# A nanobody against a Bacteroidota plasmid stabilization protein

The starting design was a nanobody that laid its CDR3 across the helices of a Bacteroidota plasmid stabilization protein, with CDR2 beside a neighbouring strand. All structures and binding effects here were computed, not measured.

Target sequence: MNFETSRQFDKMIFKIKDQSVKIRLKKIILRIAEAKNLNEIPNLTPIVGHPNYYRIKFGDYRVGISLEEDTIWFLYFGKRDESTYKKFP

Starting nanobody: QVQLVESGGGLVQAGGSLRLSCAASRRISDLGTMAWFRQAPGKEREFVAKIRNYRDRTTYGDSVKGRFTISRDKGKNTVYLQMDSLKPEDTAVYYCAAADFWYSSTPPDGYNYWGQGTQVTVSS

Predicted complex (target, then binder):
């Protein structure tokens, strides 16, 4: 599947100083983009009340995505309990 | 640390072609995105083209669409910019840039590594 990153997502990634976090996130993106369906991805859960929106957990971080047609949009990245995370979706 | 070195610039007549190369000091598969920018005297740096190092998704600035082609050679750690149908307005210093992630937006401050630039001059 194709993937895109939103401007908001890109801004959140710009703030990361720890390259190991970026490397782990790249691996998660590859796994999602190469999966046949999202049910194959561990730690991915749908967001109640928001069709086609999902959350992925890794460590203290959360990734927010949406599936729109054949494109996966990466919309949010941050630590659990950050104020910006509470706005997703 | 990544070093980027551009080459292939020069003087060319309008309607002509040039091929720029950008050699990276590390494997480009370890980088997220590679791009070309340009800057004419007295103007802001302008996005030209980018290639995402996953399935080689390419994006072009409106002023170069259909005339320029970005590509890469993973075996040589090199990114290319094929420039065809050159115009005097394409005259600028061309910079190679790389980011450590697959950004969809193209702001210059998202790129971590920059080359020194190579001059392209297109005469009438």
């Amino acid at each position: 599947m194709n993937f895109e990153t939103s401007r908001q997502f890109d801004k959140m990634i710009f703030k990361i100083k720890d390259q190991s976090v970026k490397i782990r996130l790249k691996k998660i993106i590859l796994r999602i983009a190469e999966a046949k369906n999202l049910n194959e991805i561990p730690n991915l859960t749908p967001i109640v009340g928001h069709p086609n929106y999902y959350r992925i957990k890794f460590g203290d971080y959360r990734v927010g995505i949406s599936l729109e047609e054949d494109t996966i949009w990466f919309l949010y990245f941050g630590k659990r309990d950050e104020s910006t995370y509470k706005k997703f979706p | 640390q990544v070093q980027l070195v551009e080459s292939g610039g020069g003087l060319v007549q309008a309607g002509g072609s040039l091929r720029l190369s950008c050699a990276a000091s590390r494997r480009i598969s370890d980088l997220g995105t590679m791009a070309w920018f340009r800057q004419a005297p007295g103007k802001e740096r302008e996005f030209v083209a980018k290639i995402r190092n996953y399935r080689d998704r390419t994006t072009y600035g409106d002023s170069v669409k259909g005339r320029f082609t970005i590509s890469r050679d993973k075996g040589k750690n090199t990114v290319y910019l094929q420039m065809d149908s050159l115009k005097p307005e394409d005259t600028a210093v061309y910079y190679c840039a790389a980011a450590d992630f697959w950004y969809s937006s193209t702001p210059p401050d998202g790129y971590n590594y920059w080359g020194q630039g190579t001059q392209v001059t297109v005469s009438s």

Numbering is sequential along each chain, with no antibody scheme, and residues are the nanobody's unless marked as the target's.

In CDR3, F101, W102 and Y103 covered a largely hydrophobic surface including target F3, I13, F14, L25 and I29. D100 paired with target K22, while S104 and S105 together hydrogen-bonded to target E4, T5 and D10. In CDR2, R52 and Y54 rested on target F3, and R57 paired with target E4.

## CDR3 and the helical face

The first mutant, D109P, was predicted to bind more weakly than the start. D109 had only grazed target F14, and the mutant could not be placed reliably. Proline may have distorted the loop, but the contacts offered no explanation.

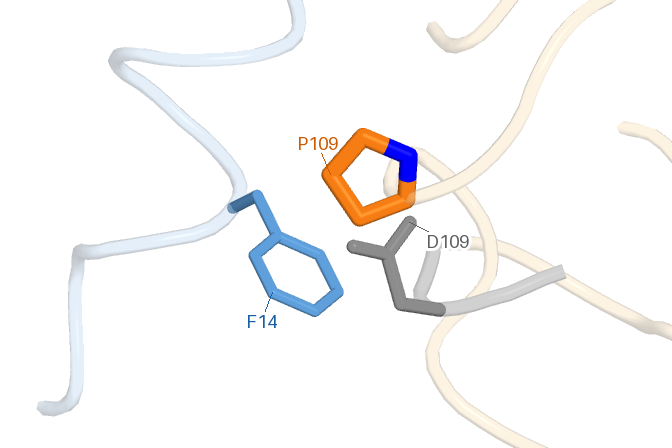
D109P near target F14, with the old side chain gray, the new one orange and target residues blue. Each close-up shows one of several predicted models, with close polar atoms joined by dashes; a bond that most other predictions lack is treated as absent in the text.

Predicted affinity for F101L was about unaltered, so F101 stayed. Leucine kept target I13, K22 and K26 but no longer reached target L25 and I29, suggesting that a smaller hydrophobic group could suffice.

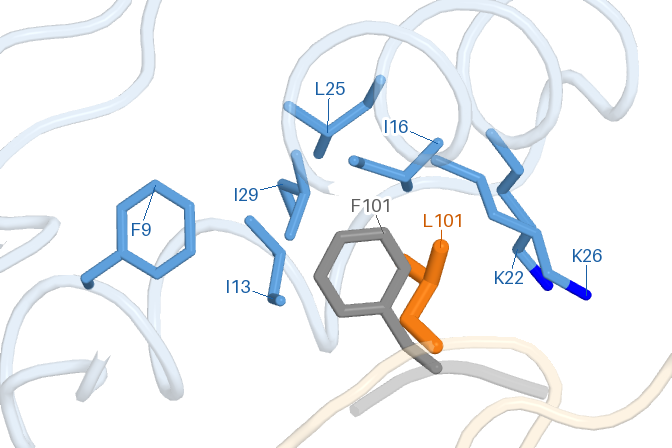
F101L among target I13, K22, L25, K26 and I29.

Under F101M+D109E+G110L, the modelled interface became stronger, and this mutant became the running best. M101 retained the ring's contacts except target I29, and E109 remained peripheral. L110 settled against target D10 and F14, where glycine had offered almost nothing. Covering that aromatic ring plausibly helped, though this mutant alone could not apportion credit.

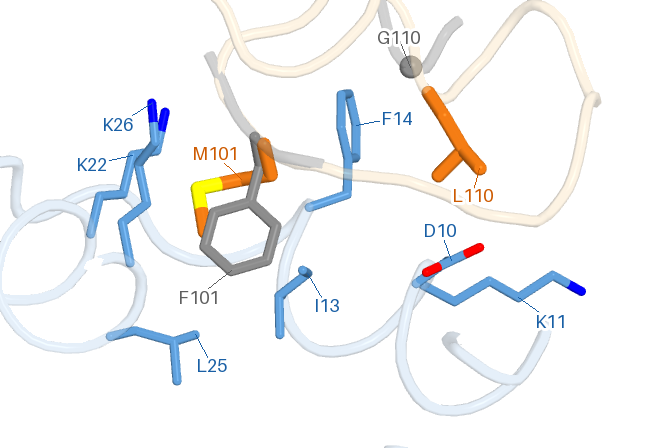
F101M and G110L with target D10, I13, F14, K22, L25 and K26.

For D30G+Y103R+S104R, the computed call was far weaker binding than the running best, with no dependable pose. D30's backbone had bonded to target K26, Y103 had covered target D10, I13 and F14, and S104 had bonded to the strand. Two long arginines may not have fitted, despite the acidic neighbours.

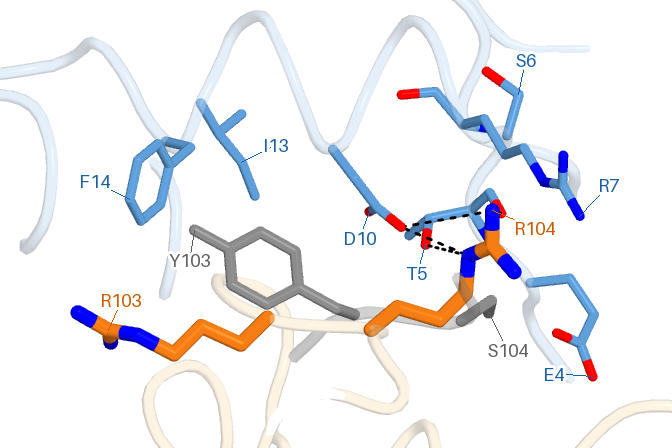
Y103R and S104R near target E4, T5, D10, I13 and F14.

Expected affinity for L110S was compromised. Serine lost the packing against target D10 and only brushed target F14, probably being too short and polar to replace leucine.

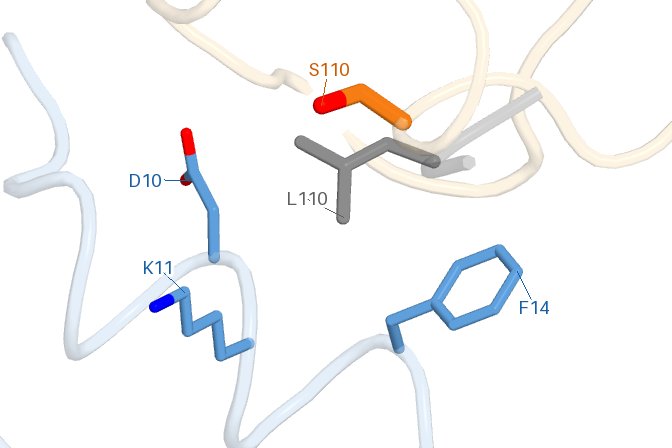
L110S beside target D10, K11 and F14.

Under E109D, the predicted interface became neither clearly stronger nor weaker, and E109 stayed. Both acids merely skimmed target F14, so D109E had probably contributed little.

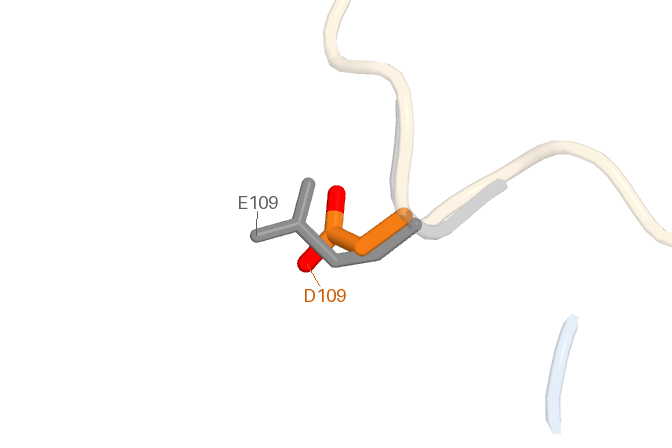
E109D, with no target residue near enough to draw.

## The strand edge and the patch around target D10

R52Y+Y103N+L110M weakened predicted binding relative to the running best. Y52 made no stable contact, and R57 took over R52's hydrogen bond to the target F3 backbone. N103 kept target D10 but lost target I13 and F14, while M110 added target K11 to leucine's contacts. Losing the ring at 103 was one possible cause among the three.

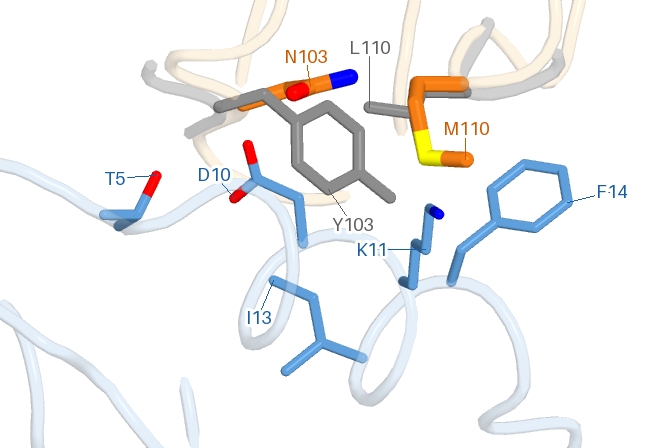
Y103N and L110M with target D10, K11, I13 and F14.

Computed affinity for D30P+Y54W+Y103K was severely compromised. P30 lost the backbone bond to target K26, and K103 held only target D10. W54 added target E34 and L31 gained helix contacts, but D100 lost its bonds to target K22 and K26, and M101 left target K22. Such scattered changes suggested that the loops had shifted.

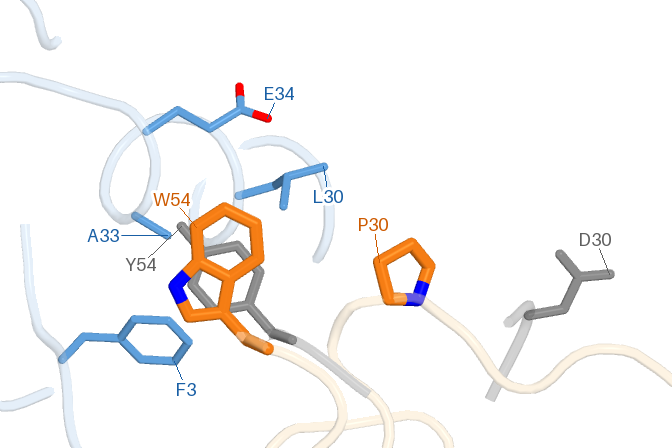
Y54W and D30P with target F3, L30, A33 and E34.

Under S105K+L110Q+N112W, the modelled interface became much weaker. K105 kept the backbone bond to target D10 but lost serine's side-chain bond, and formed no salt bridge in exchange. Q110 retained only target F14. W112 leaned on that same ring, which asparagine had hardly reached, apparently without making up the loss.

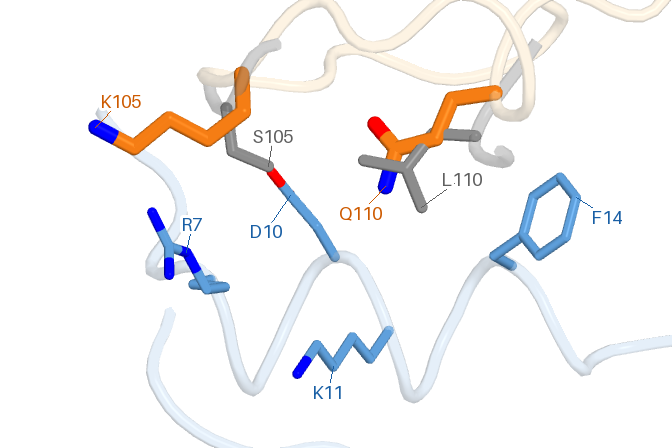
S105K and L110Q near target R7, D10, K11 and F14.

The prediction for Y54R+R57H+L110M was weakened binding. R54 exchanged packing on target F3 and A33 for a salt bridge to target E34. H57 lost the bridge to target E4, which R52 picked up, and M110 again reached target K11. The new charge pairs may have been a poor trade for aromatic packing, though no edit was isolated.

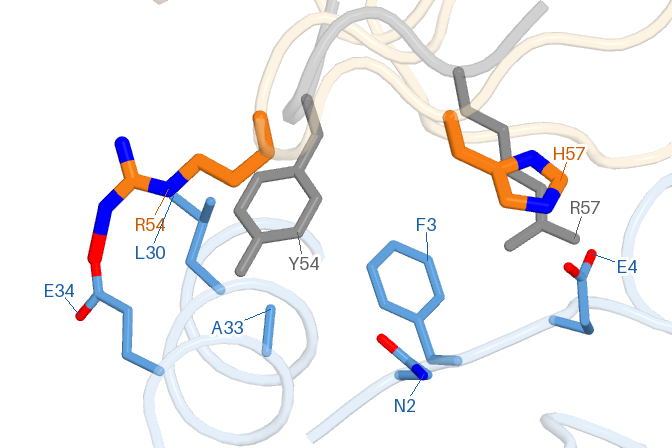
Y54R and R57H with target F3, E4, L30, A33 and E34.

Predicted affinity for D30L+S104D+L110Y was reduced. The new leucine met target L30 in place of the bond to target K26, and Y110 covered only target F14. D104 lost serine's bonds to the strand and put a negative charge beside target E4, a likely source of repulsion. R52's bond to target F3 and D100's bridge to target K22 also disappeared.

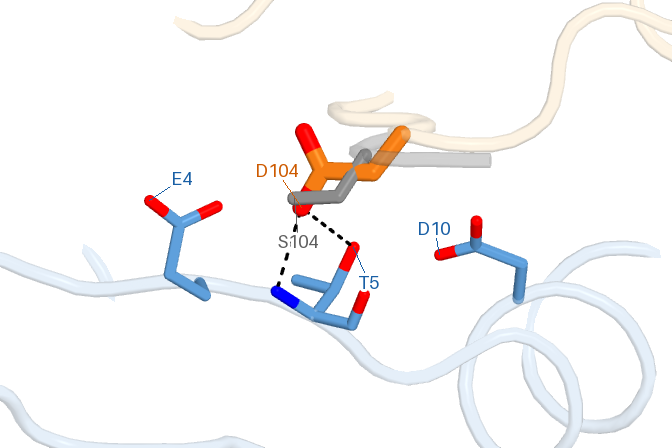
S104D beside target E4, T5 and D10.

Under Y103D, the computed interface became weaker. Aspartate gave up target I13 and F14 and sat against target D10, another acid. This single edit supported a role for the ring, although lost packing and repulsion could both have mattered.

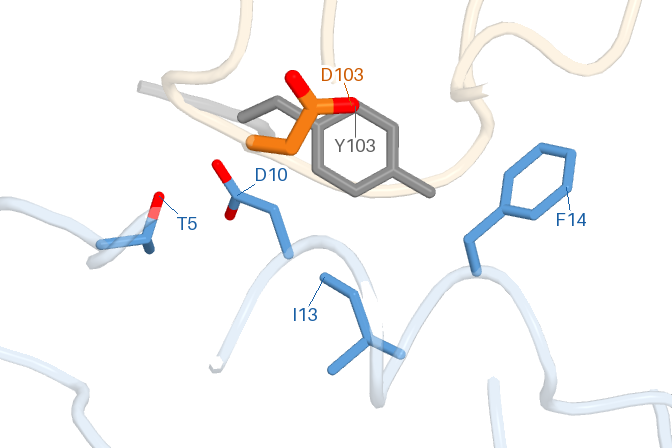
Y103D with target T5, D10, I13 and F14.

R57K left predicted binding essentially unchanged, and R57 stayed. Lysine preserved the salt bridge to target E4, suggesting that either long, positive side chain served.

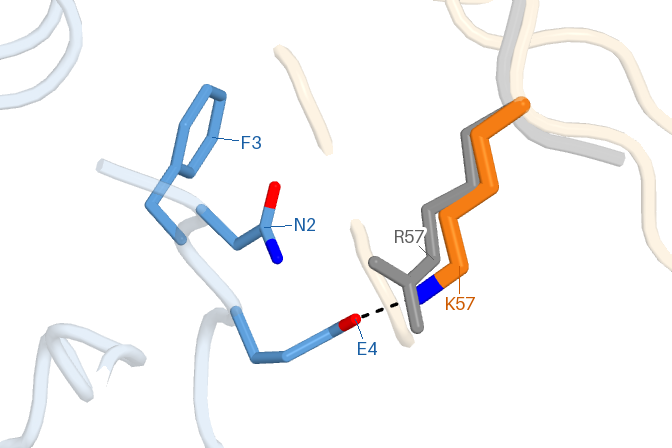
R57K beside target N2, F3 and E4.

Expected affinity for R52Y alone was improved, and the edit joined the running best. Tyrosine packed against target F3, while R57 took over the backbone hydrogen bond. The design thus paired two aromatic rings without sacrificing that bond, which may explain the gain. The earlier loss with R52Y+Y103N+L110M therefore probably came from the other edits or from the combination.

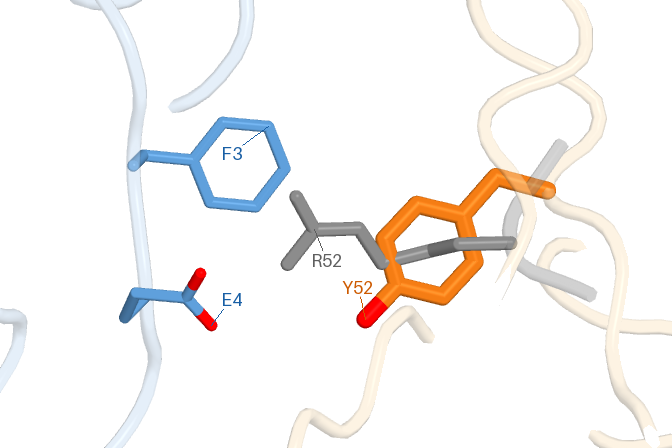
R52Y beside target F3 and E4.

## Around target F14, K26 and T5

Under L110G, the modelled interface became far weaker. Leucine's packing on target D10 and F14 vanished, and Y103 also came off target F14. This reversal pointed to G110L as the main contributor to the earlier triple's gain, perhaps partly by supporting Y103.

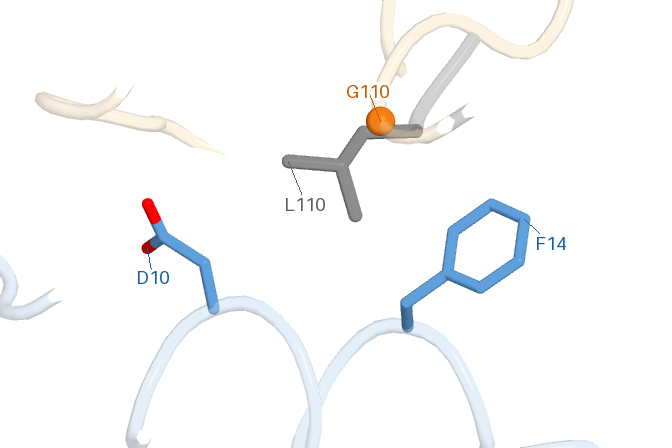
L110G near target D10 and F14.

For G32V, the computed call was improved binding, making this the running best. Like glycine, valine scarcely reached target K26. D100 gained packing on target K22, while L110 lost target D10. The contacts did not clearly explain the gain, though replacing a flexible glycine may have steadied CDR1.

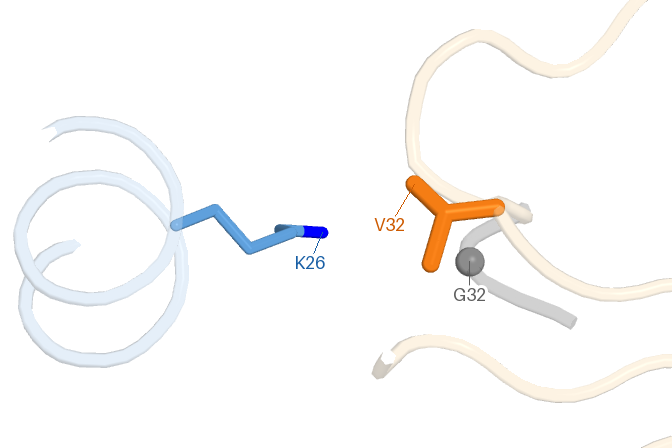
G32V near target K26.

Predicted affinity for S104H was compromised. Histidine still bonded to target E4, and its backbone to target T5 and D10, but serine's additional bonds to target T5 were gone. Y52 also left target F3. A small hydroxyl seemed to fit this site better than a ring.

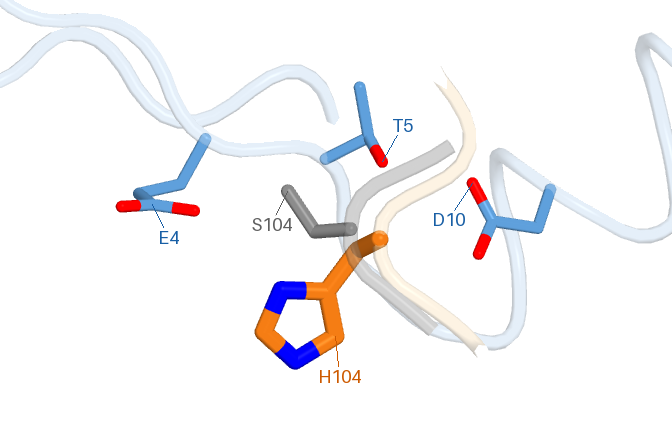
S104H with target E4, T5 and D10.

Under L110T, the predicted interface became weaker. Threonine only grazed target F14, where leucine had packed, consistent with the short reach of serine and glycine.

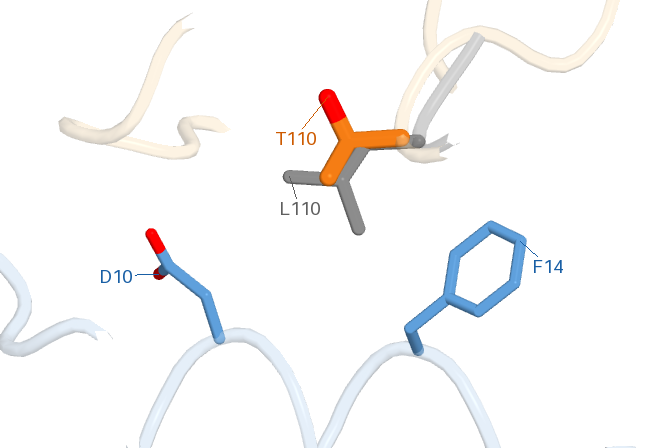
L110T beside target D10 and F14.

## The interface as a whole

The overall best design carried G32V+R52Y+F101M+D109E+G110L. It was predicted to bind far better than the start, with a confidently modelled interface.

Final nanobody: QVQLVESGGGLVQAGGSLRLSCAASRRISDLVTMAWFRQAPGKEREFVAKIYNYRDRTTYGDSVKGRFTISRDKGKNTVYLQMDSLKPEDTAVYYCAAADMWYSSTPPELYNYWGQGTQVTVSS

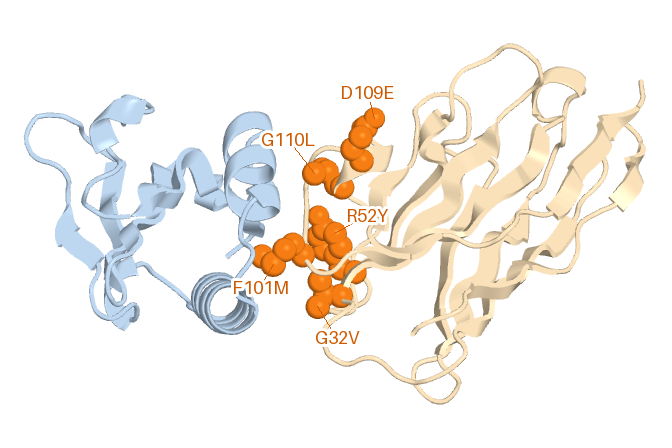
The final complex, with the target pale blue, the nanobody pale orange and side chains that differ from the start as orange spheres.

The predictions favored hydrophobic cover over the target's helices: leucine at 110 on target F14, tyrosine at 103 across target I13 and F14, and a nonpolar side chain at 101 that did not need to be aromatic. W102 and Y54 covered target F3 and L30, though W102 was never edited and Y54 never alone. Tyrosine was preferred to arginine at 52, and valine to glycine at 32.

Around that core, the favored designs kept small hydrogen-bonding serines at 104 and 105, a positive residue at 57 for target E4, and D100 opposite target K22. The predictions argued against short side chains at 110, proline at 109, bulk at 104 and an acid at 103 beside target D10. An acid at 104 beside target E4 and positive residues replacing Y54 or Y103 also looked best avoided, although that evidence came only from combined edits.